# Mutational analysis of a nanobody designed against RimI

The target is the ribosomal protein S18 acetylase RimI from Desulfoluna.

Target sequence: MTTHRPIAETDWPRILDIQRECYAQHFRESLEALKSRWAFSPDTCLVAEGPSGIIGYALSHPWRQGHAPALGIPLDEGISPDLLYIHDVAVSKGARGSGAASLLVRALTACAVANGLNRMALTSVQKSAPFWTRHGFTPAAVDDALESYGDDAVYMVSPLPV

Starting nanobody, numbered sequentially along the chain: QVQLVESGGGLVQPGGSLRLSCAASGFTSDIYFAGWYRQAPGKQRELVARFSRYGFTRYADSVKGRFTISGDNAKNTVYLQMNSLKPEDTAVYYCNAIELPEGDPLTVYQYWGQGTQVTVSS

Computed backbone of the complex, before any changes:
Amino acid sequence: MTTHRPIAETDWPRILDIQRECYAQHFRESLEALKSRWAFSPDTCLVAEGPSGIIGYALSHPWRQGHAPALGIPLDEGISPDLLYIHDVAVSKGARGSGAASLLVRALTACAVANGLNRMALTSVQKSAPFWTRHGFTPAAVDDALESYGDDAVYMVSPLPV
Amino acid sequence: QVQLVESGGGLVQPGGSLRLSCAASGFTSDIYFAGWYRQAPGKQRELVARFSRYGFTRYADSVKGRFTISGDNAKNTVYLQMNSLKPEDTAVYYCNAIELPEGDPLTVYQYWGQGTQVTVSS
Repeated sequence: MTTHRPIAETDWPRILDIQRECYAQHFRESLEALKSRWAFSPDTCLVAEGPSGIIGYALSHPWRQGHAPALGIPLDEGISPDLLYIHDVAVSKGARGSGAASLLVRALTACAVANGLNRMALTSVQKSAPFWTRHGFTPAAVDDALESYGDDAVYMVSPLPV
Repeated sequence: QVQLVESGGGLVQPGGSLRLSCAASGFTSDIYFAGWYRQAPGKQRELVARFSRYGFTRYADSVKGRFTISGDNAKNTVYLQMNSLKPEDTAVYYCNAIELPEGDPLTVYQYWGQGTQVTVSS
């Protein structure tokens, strides 16, 4: 059975292992960079747990539409948010097909609604756009250059069903 | 059908206390977030306090140290203990709940109560 909960300090070694499984080296971020997302918005950062431990994680935070934070750089304070930006949703290869990624997206949707936000956004990489399309995301305009995300990056937005 | 019913509002002097209750019924799945919002005349509705089913709480800065949110799962009831009340706490207070139903991964339901008036007057 797969459940989810907020990230705890002790989860980070396993979160880094899952990042290494899921992302090519140039997308991998330092512990400091990932923890900055968690520190910025701890109640919107989650792990998925299966019987043998953590099998996935999600990092998200309030942000501005049309902007994608640069990879590897800690977040700047003082933004005026209008959406929940999904930085990362990753599931261990051994747990794919378990529903863990969909469970995490549901939980992030609840977080966005609870924070008074009516949209979510992300930048898809590594050909993940079809997954996000199945979850109601569509390509949208972005003001920032996506060069740090690679040639296949797509900025995507989902209106929430509130 | 889902209902949220607030009670406990009223008129109180500055420095006084009130305890708001929100009785919840008709939910078919677990409540993911439960909380209290308020709206003063001419202002937007704002968060007062919220907790999640996994233990996180959030308070507006203006109420930290004075207000405490709590729940009683056996009674399906959410409470807001309001101490050291000030005139700026005068507002209609609304119970809020977010339900995470089985099914579509983007589907959540948000519910609001009808509100209970809190008036803090000198």

All structures and binding effects described here are computed, and none has been measured.

Variant 1. R50Y/L100Y/Q110L gives a predicted loss against the starting design, which remains the incumbent. Originally, R50 in CDR2 forms a salt bridge with target D43 and a hydrogen bond to the backbone of target A114. In CDR3, L100 lies against target R106 and hydrogen-bonds to it through the backbone, while Q110 touches target V113. The variant cannot be placed reliably on the target, and the loss cannot be assigned to any one mutation.

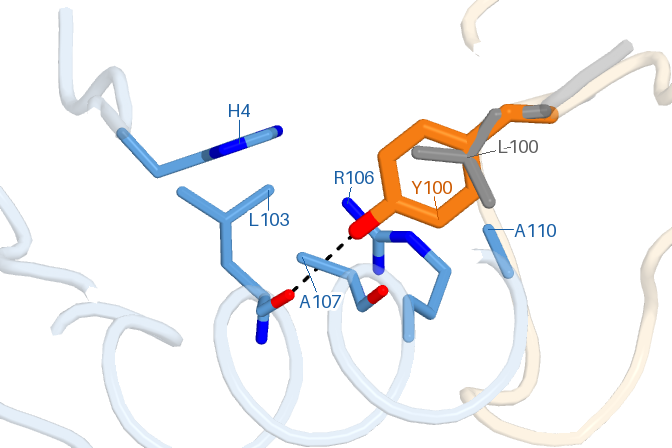
L100Y near target H4, L103, R106, A107 and A110, with the old side chain in gray, the new one in orange and target residues in blue. Throughout, dashed lines are the polar contacts of just the one model drawn; the text counts only contacts that most of the models share.

Variant 2. R58N also produces a predicted loss. In the incumbent, this CDR2 arginine pairs with D43 in a target loop. Asparagine can form hydrogen bonds but is shorter and uncharged, so it cannot keep the salt bridge. That probably explains the result, although the modelled complex is too uncertain to show any new contacts.

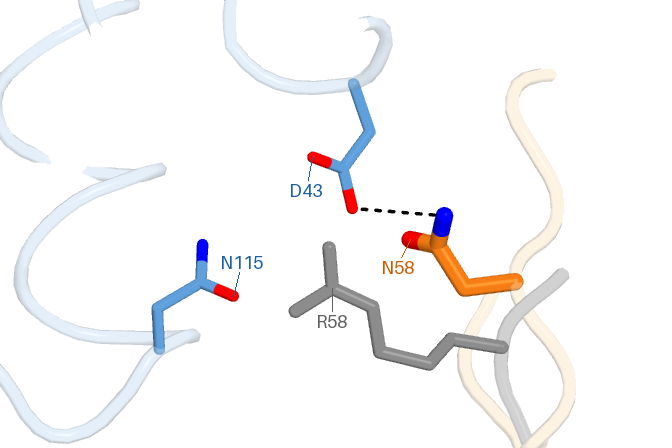
R58N with target D43 and N115.

Variant 3. A predicted loss follows R58A. Alanine offers target D43 neither a charge nor a side-chain hydrogen bond, and again no dependable binding mode emerges. Together with R58N, this suggests that the position needs the reach and positive charge of arginine.

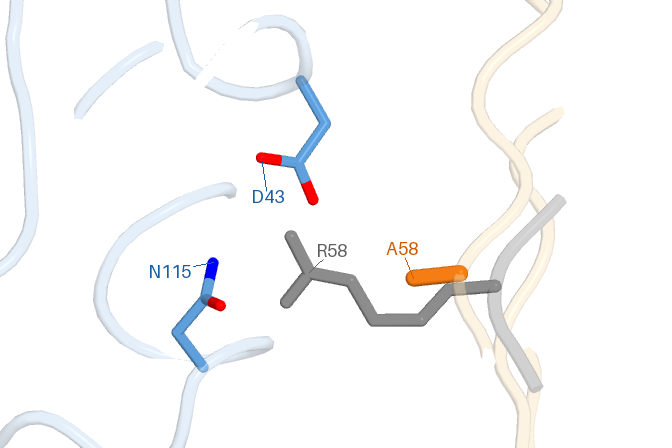
R58A with target D43 and N115.

Variant 4. L100F leaves predicted binding essentially unchanged and is not carried forward. The phenylalanine ring spreads across target H4, L103, R106 and A107, but the backbone hydrogen bond that leucine made to R106 disappears. Elsewhere, binder Y54 gains a hydrogen bond to the backbone of target H4 and a contact with target R5. The added contacts may simply offset the missing bond.

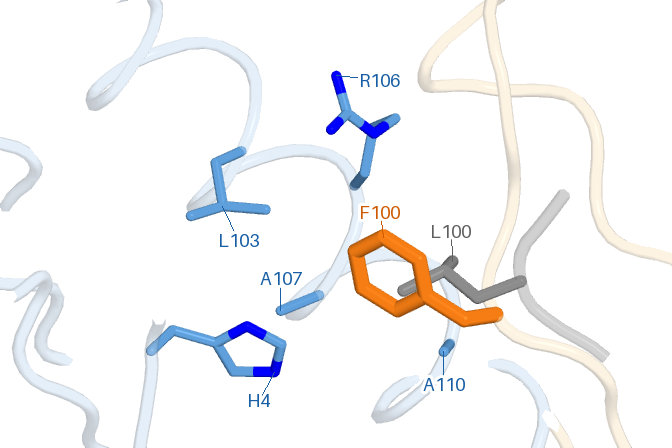
L100F among target H4, L103, R106, A107 and A110.

Variant 5. Y54K results in a predicted loss. In the incumbent, this CDR2 tyrosine only grazes target H4, so its direct contacts do little to explain the outcome, and the variant has no reliable placement. One possibility is that a flexible, positively charged lysine suits the strand carrying target R5 less well than an aromatic ring does.

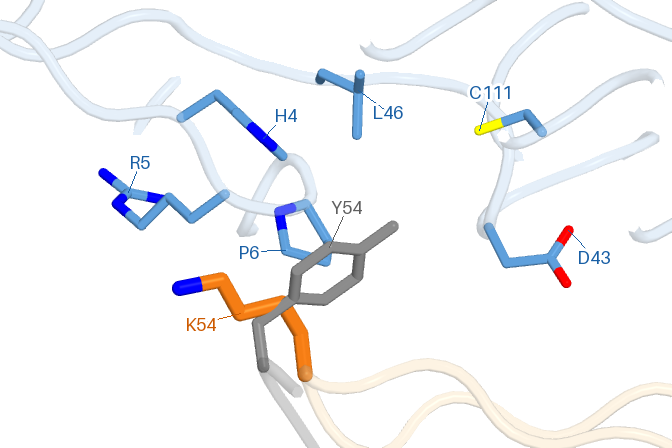
Y54K near target H4, R5, P6, D43, L46 and C111.

Variant 6. For Y32F/F33L/V108Y, the outcome is a predicted loss. In CDR1, Y32 hydrogen-bonds to target H4 and rests on target A107 and A110, while F33 covers target A110, C111 and A114. V108 in CDR3 meets T109, A110 and V113 of the same target helix. The mutations remove a hydroxyl, shrink one side chain and enlarge another. Any of these could disturb the fit, and the uncertain model does not distinguish among them.

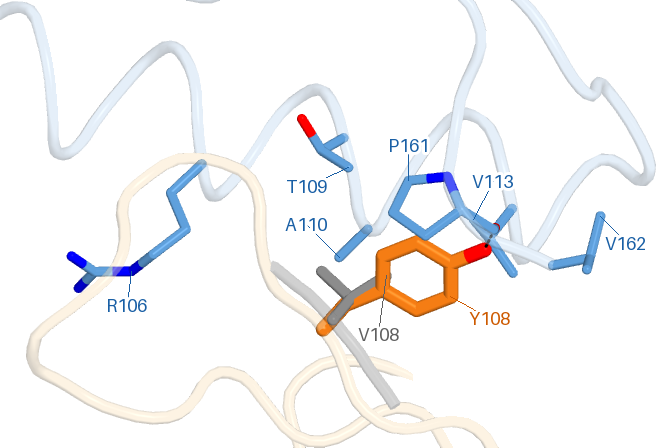
V108Y near target R106, T109, A110, V113, P161 and V162.

Variant 7. R50L yields a predicted gain and becomes the incumbent. Leucine gives up the salt bridge to target D43 and the hydrogen bond to target A114, and instead sits against A114 and N115 at the end of the helix. The framework joins in: binder Y37 contacts target G116 and hydrogen-bonds to its backbone, and binder L47 reaches target N115. In CDR3, P105 loses contact with target H135 and V108 with target V113. A compact nonpolar side chain may let the helix end settle closer to the framework, while binder R58 still satisfies the charge of D43.

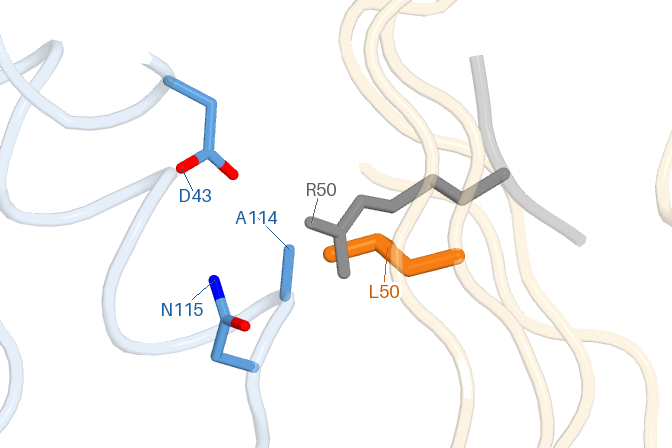
R50L with target D43, A114 and N115.

Variant 8. Y32D/Y54F/R58Y causes a large predicted loss. In the incumbent, binder Y32 hydrogen-bonds to target H4, and binder Y54 bonds to the H4 backbone while lying over target R5 and P6. Binder R58 now links to target S41 and N115 as well as D43. The variant yields no trustworthy complex. Removing R58 is a likely contributor, given variants 2 and 3, but an aspartate at position 32 could also be costly beside the nonpolar target A110.

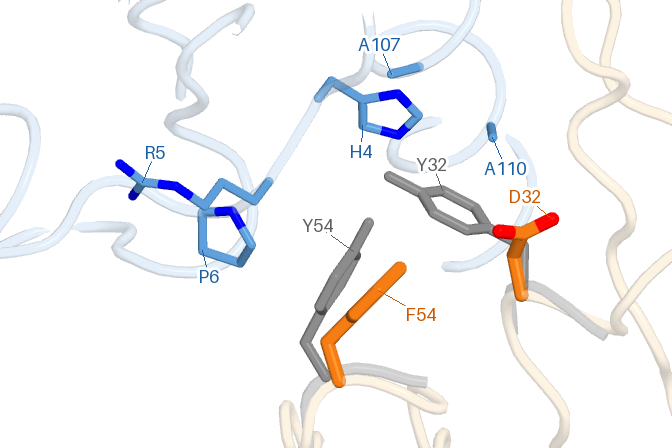
Y54F and Y32D, laid onto the earlier design's pose, near target H4, R5, P6, A107 and A110.

Variant 9. F33G/L100P/L106F likewise brings a large predicted loss. Glycine removes the ring that covers target A110, C111 and A114. Proline replaces a leucine resting on target R106 and A110, and may also distort CDR3. Binder L106 has only marginal contact with target R106 and H135 beforehand. With no settled binding mode for the variant, the share of each mutation is unknown.

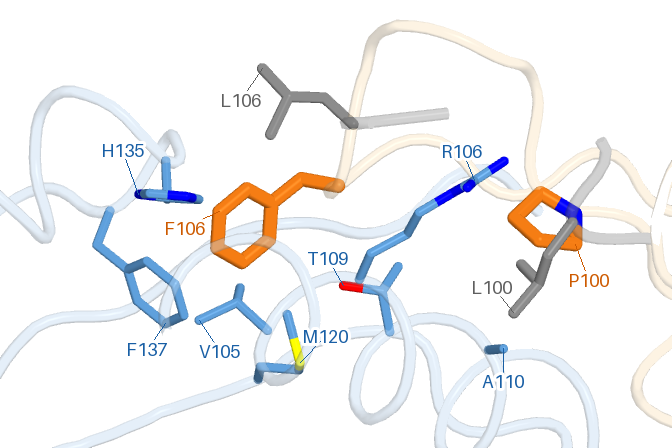
L106F and L100P, laid onto the earlier design's pose, near target V105, R106, T109, A110, M120, H135 and F137.

Variant 10. S29F/Y54W/D104E delivers a predicted gain, and all three mutations enter the incumbent. Tryptophan at position 54 lies across target H4, R5 and P6, without the hydrogen bond that tyrosine made to the H4 backbone. Position 29 in CDR1 has no persistent target contact before or after. In CDR3, the backbone hydrogen bond from D104 to target R106 gives way to a glancing contact from E104. Binder L50 also loses target N115, and binder L100 loses target A110. The broader ring on the target strand is a plausible source of the gain, but no variant isolates it.

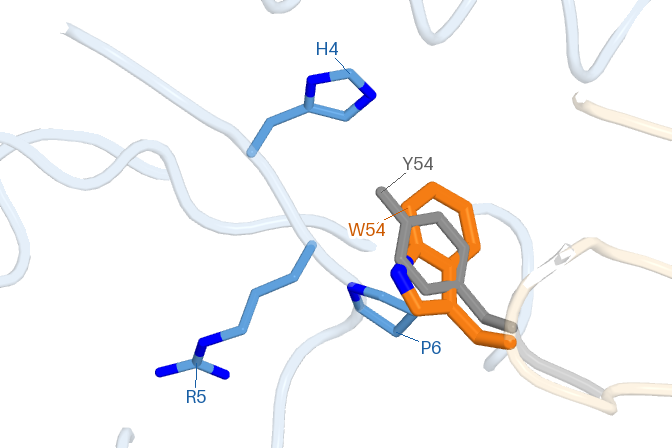
Y54W with target H4, R5 and P6.

Variant 11. L100I shows a predicted loss. Leucine contacts target R106 and A107, whereas isoleucine contacts R106 and A110 and adds a backbone hydrogen bond to R106. Binder Y32 picks up target A107 and binder W54 picks up target L46, but framework Y37 loses its hydrogen bond to the backbone of target A114. Branching close to the backbone may shift how the nanobody sits, although the contacts alone do not clearly account for the loss.

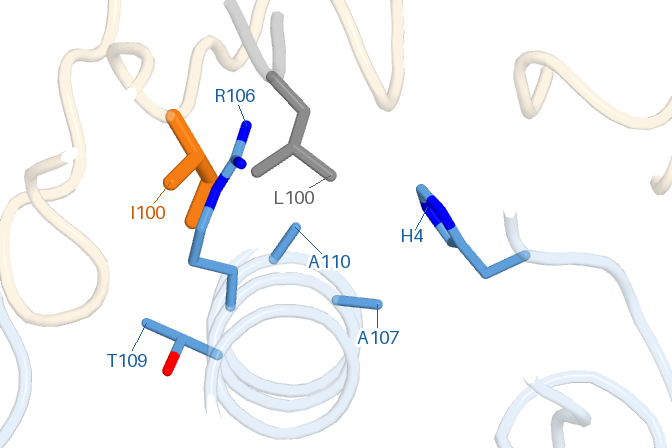
L100I among target H4, R106, A107, T109 and A110.

Variant 12. With F33L alone, the model gives a predicted loss. Leucine keeps the contacts with target A110 and A114 but no longer reaches C111. These small helix residues appear to leave room that an aromatic ring fills better. The same mutation may therefore have contributed to the loss in variant 6.

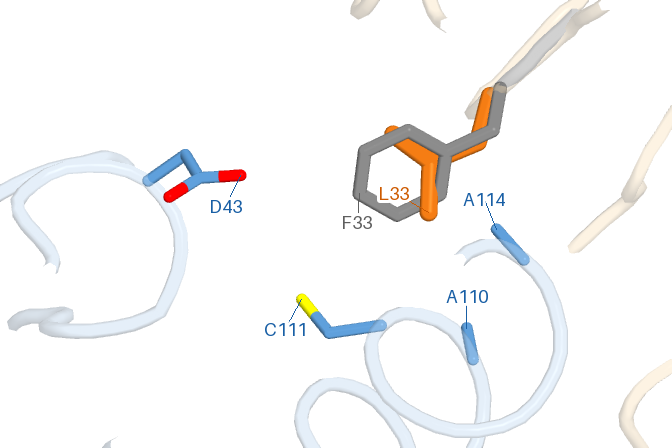
F33L with target D43, A110, C111 and A114.

Variant 13. A large predicted loss accompanies F33R/F56I/V108R. In the incumbent, F33 and V108 lie on the target helix, and F56 in CDR2 covers target P6, P42 and D43. The variant cannot be positioned with confidence. It puts charged side chains on a largely nonpolar helix face near target R106 and removes a ring from the prolines. Each change is plausibly unfavorable, but their effects are not separated.

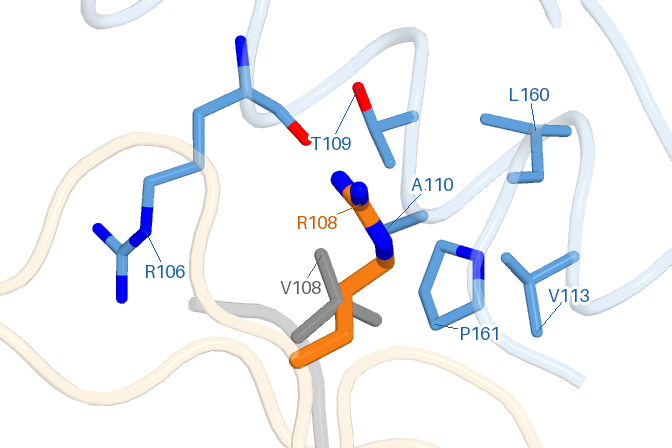
V108R, laid onto the earlier design's pose, near target R106, T109, A110, V113, L160 and P161.

Variant 14. F33Y/P101S/T107V produces a predicted gain and replaces the incumbent. Tyrosine keeps the ring against target C111 and A114, gives up A110, and hydrogen-bonds to both the side chain and backbone of target D43. In CDR3, P101 and T107 had backbone hydrogen bonds to target R106, whereas S101 and V107 make no lasting target contact. Binder L50 regains target N115, and binder L106 reaches target L103. The new hydroxyl offers a reasonable explanation, though a change in CDR3 shape could also contribute.

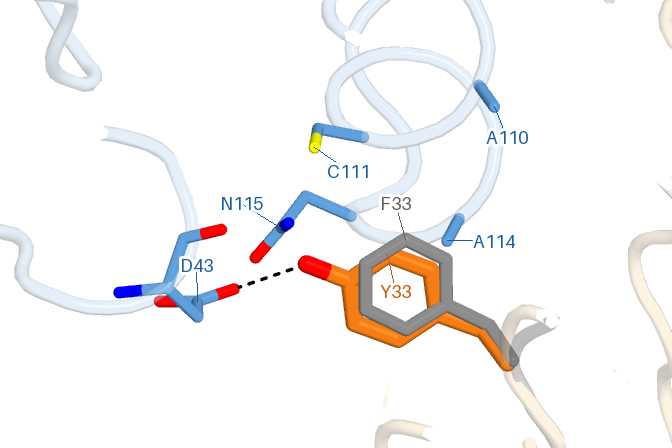
F33Y with target D43, A110, C111, A114 and N115.

Variant 15. Y33S/F56R/R58Y leads to a large predicted loss. All three original residues contact target D43: Y33 through hydrogen bonds, F56 through its ring and R58 through a salt bridge. Serine is probably too short to stand in for tyrosine, and the new arginine at position 56 evidently does not compensate for the combined changes. The model gives no reliable arrangement in which to examine them individually.

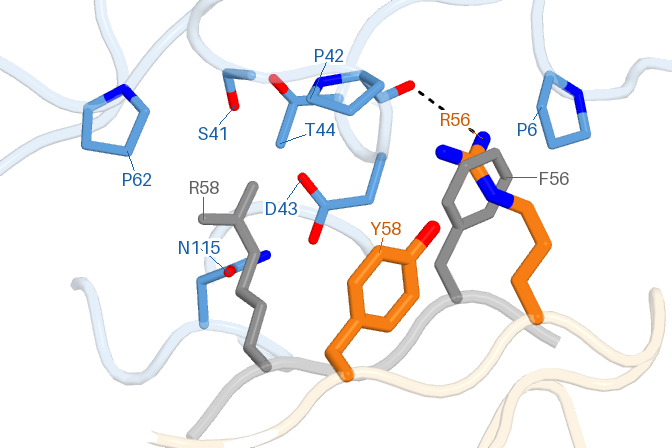
R58Y and F56R near target P6, S41, P42, D43, T44, P62 and N115.

Variant 16. R58S gives a predicted loss. Arginine's salt bridge to target D43 and its hydrogen bonds to target S41 and N115 are replaced by a faint contact with N115. Binder Y33 regains target A110 but loses its hydrogen bond to the D43 side chain. This suggests that R58 both binds the loop and helps hold it in place for Y33.

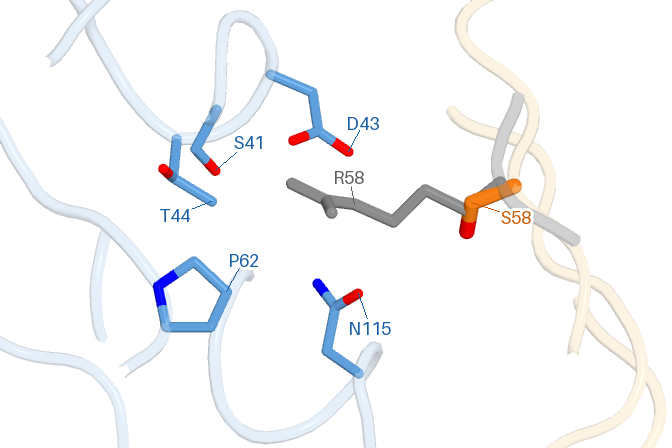
R58S near target S41, D43, T44, P62 and N115.

The best design is variant 14, which carries S29F/F33Y/R50L/Y54W/P101S/D104E/T107V. It shows a large predicted gain over the starting design, and its interface is modelled with moderate confidence.

Final sequence: QVQLVESGGGLVQPGGSLRLSCAASGFTFDIYYAGWYRQAPGKQRELVALFSRWGFTRYADSVKGRFTISGDNAKNTVYLQMNSLKPEDTAVYYCNAIELSEGEPLVVYQYWGQGTQVTVSS

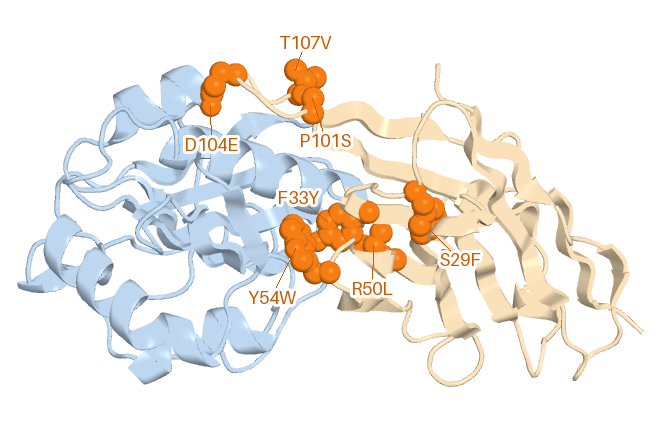
The final complex, with the target in pale blue, the binder in pale orange and side chains that differ from the start as orange spheres.

The predictions favor a binder that covers the target helix from L103 to N115 while holding the D43 loop and the H4 to P6 strand. At the loop, they favor arginine at binder position 58, with Y33 adding hydrogen bonds and F56 covering the nearby prolines. Position 33 appears to need an aromatic ring against target C111 and A114. At the helix end, leucine is preferred to arginine at position 50, alongside framework Y37 and L47. The strand is met by aromatic residues, Y32 and W54, while binder I98, L106, V108 and Q110 line the helix.

The predictions argue against short, neutral replacements for R58, leucine at position 33, lysine at position 54 and isoleucine at position 100. Charged residues at positions 32, 33, 56 and 108 also appear in losing variants, but only in combination with other mutations, so that evidence is weaker.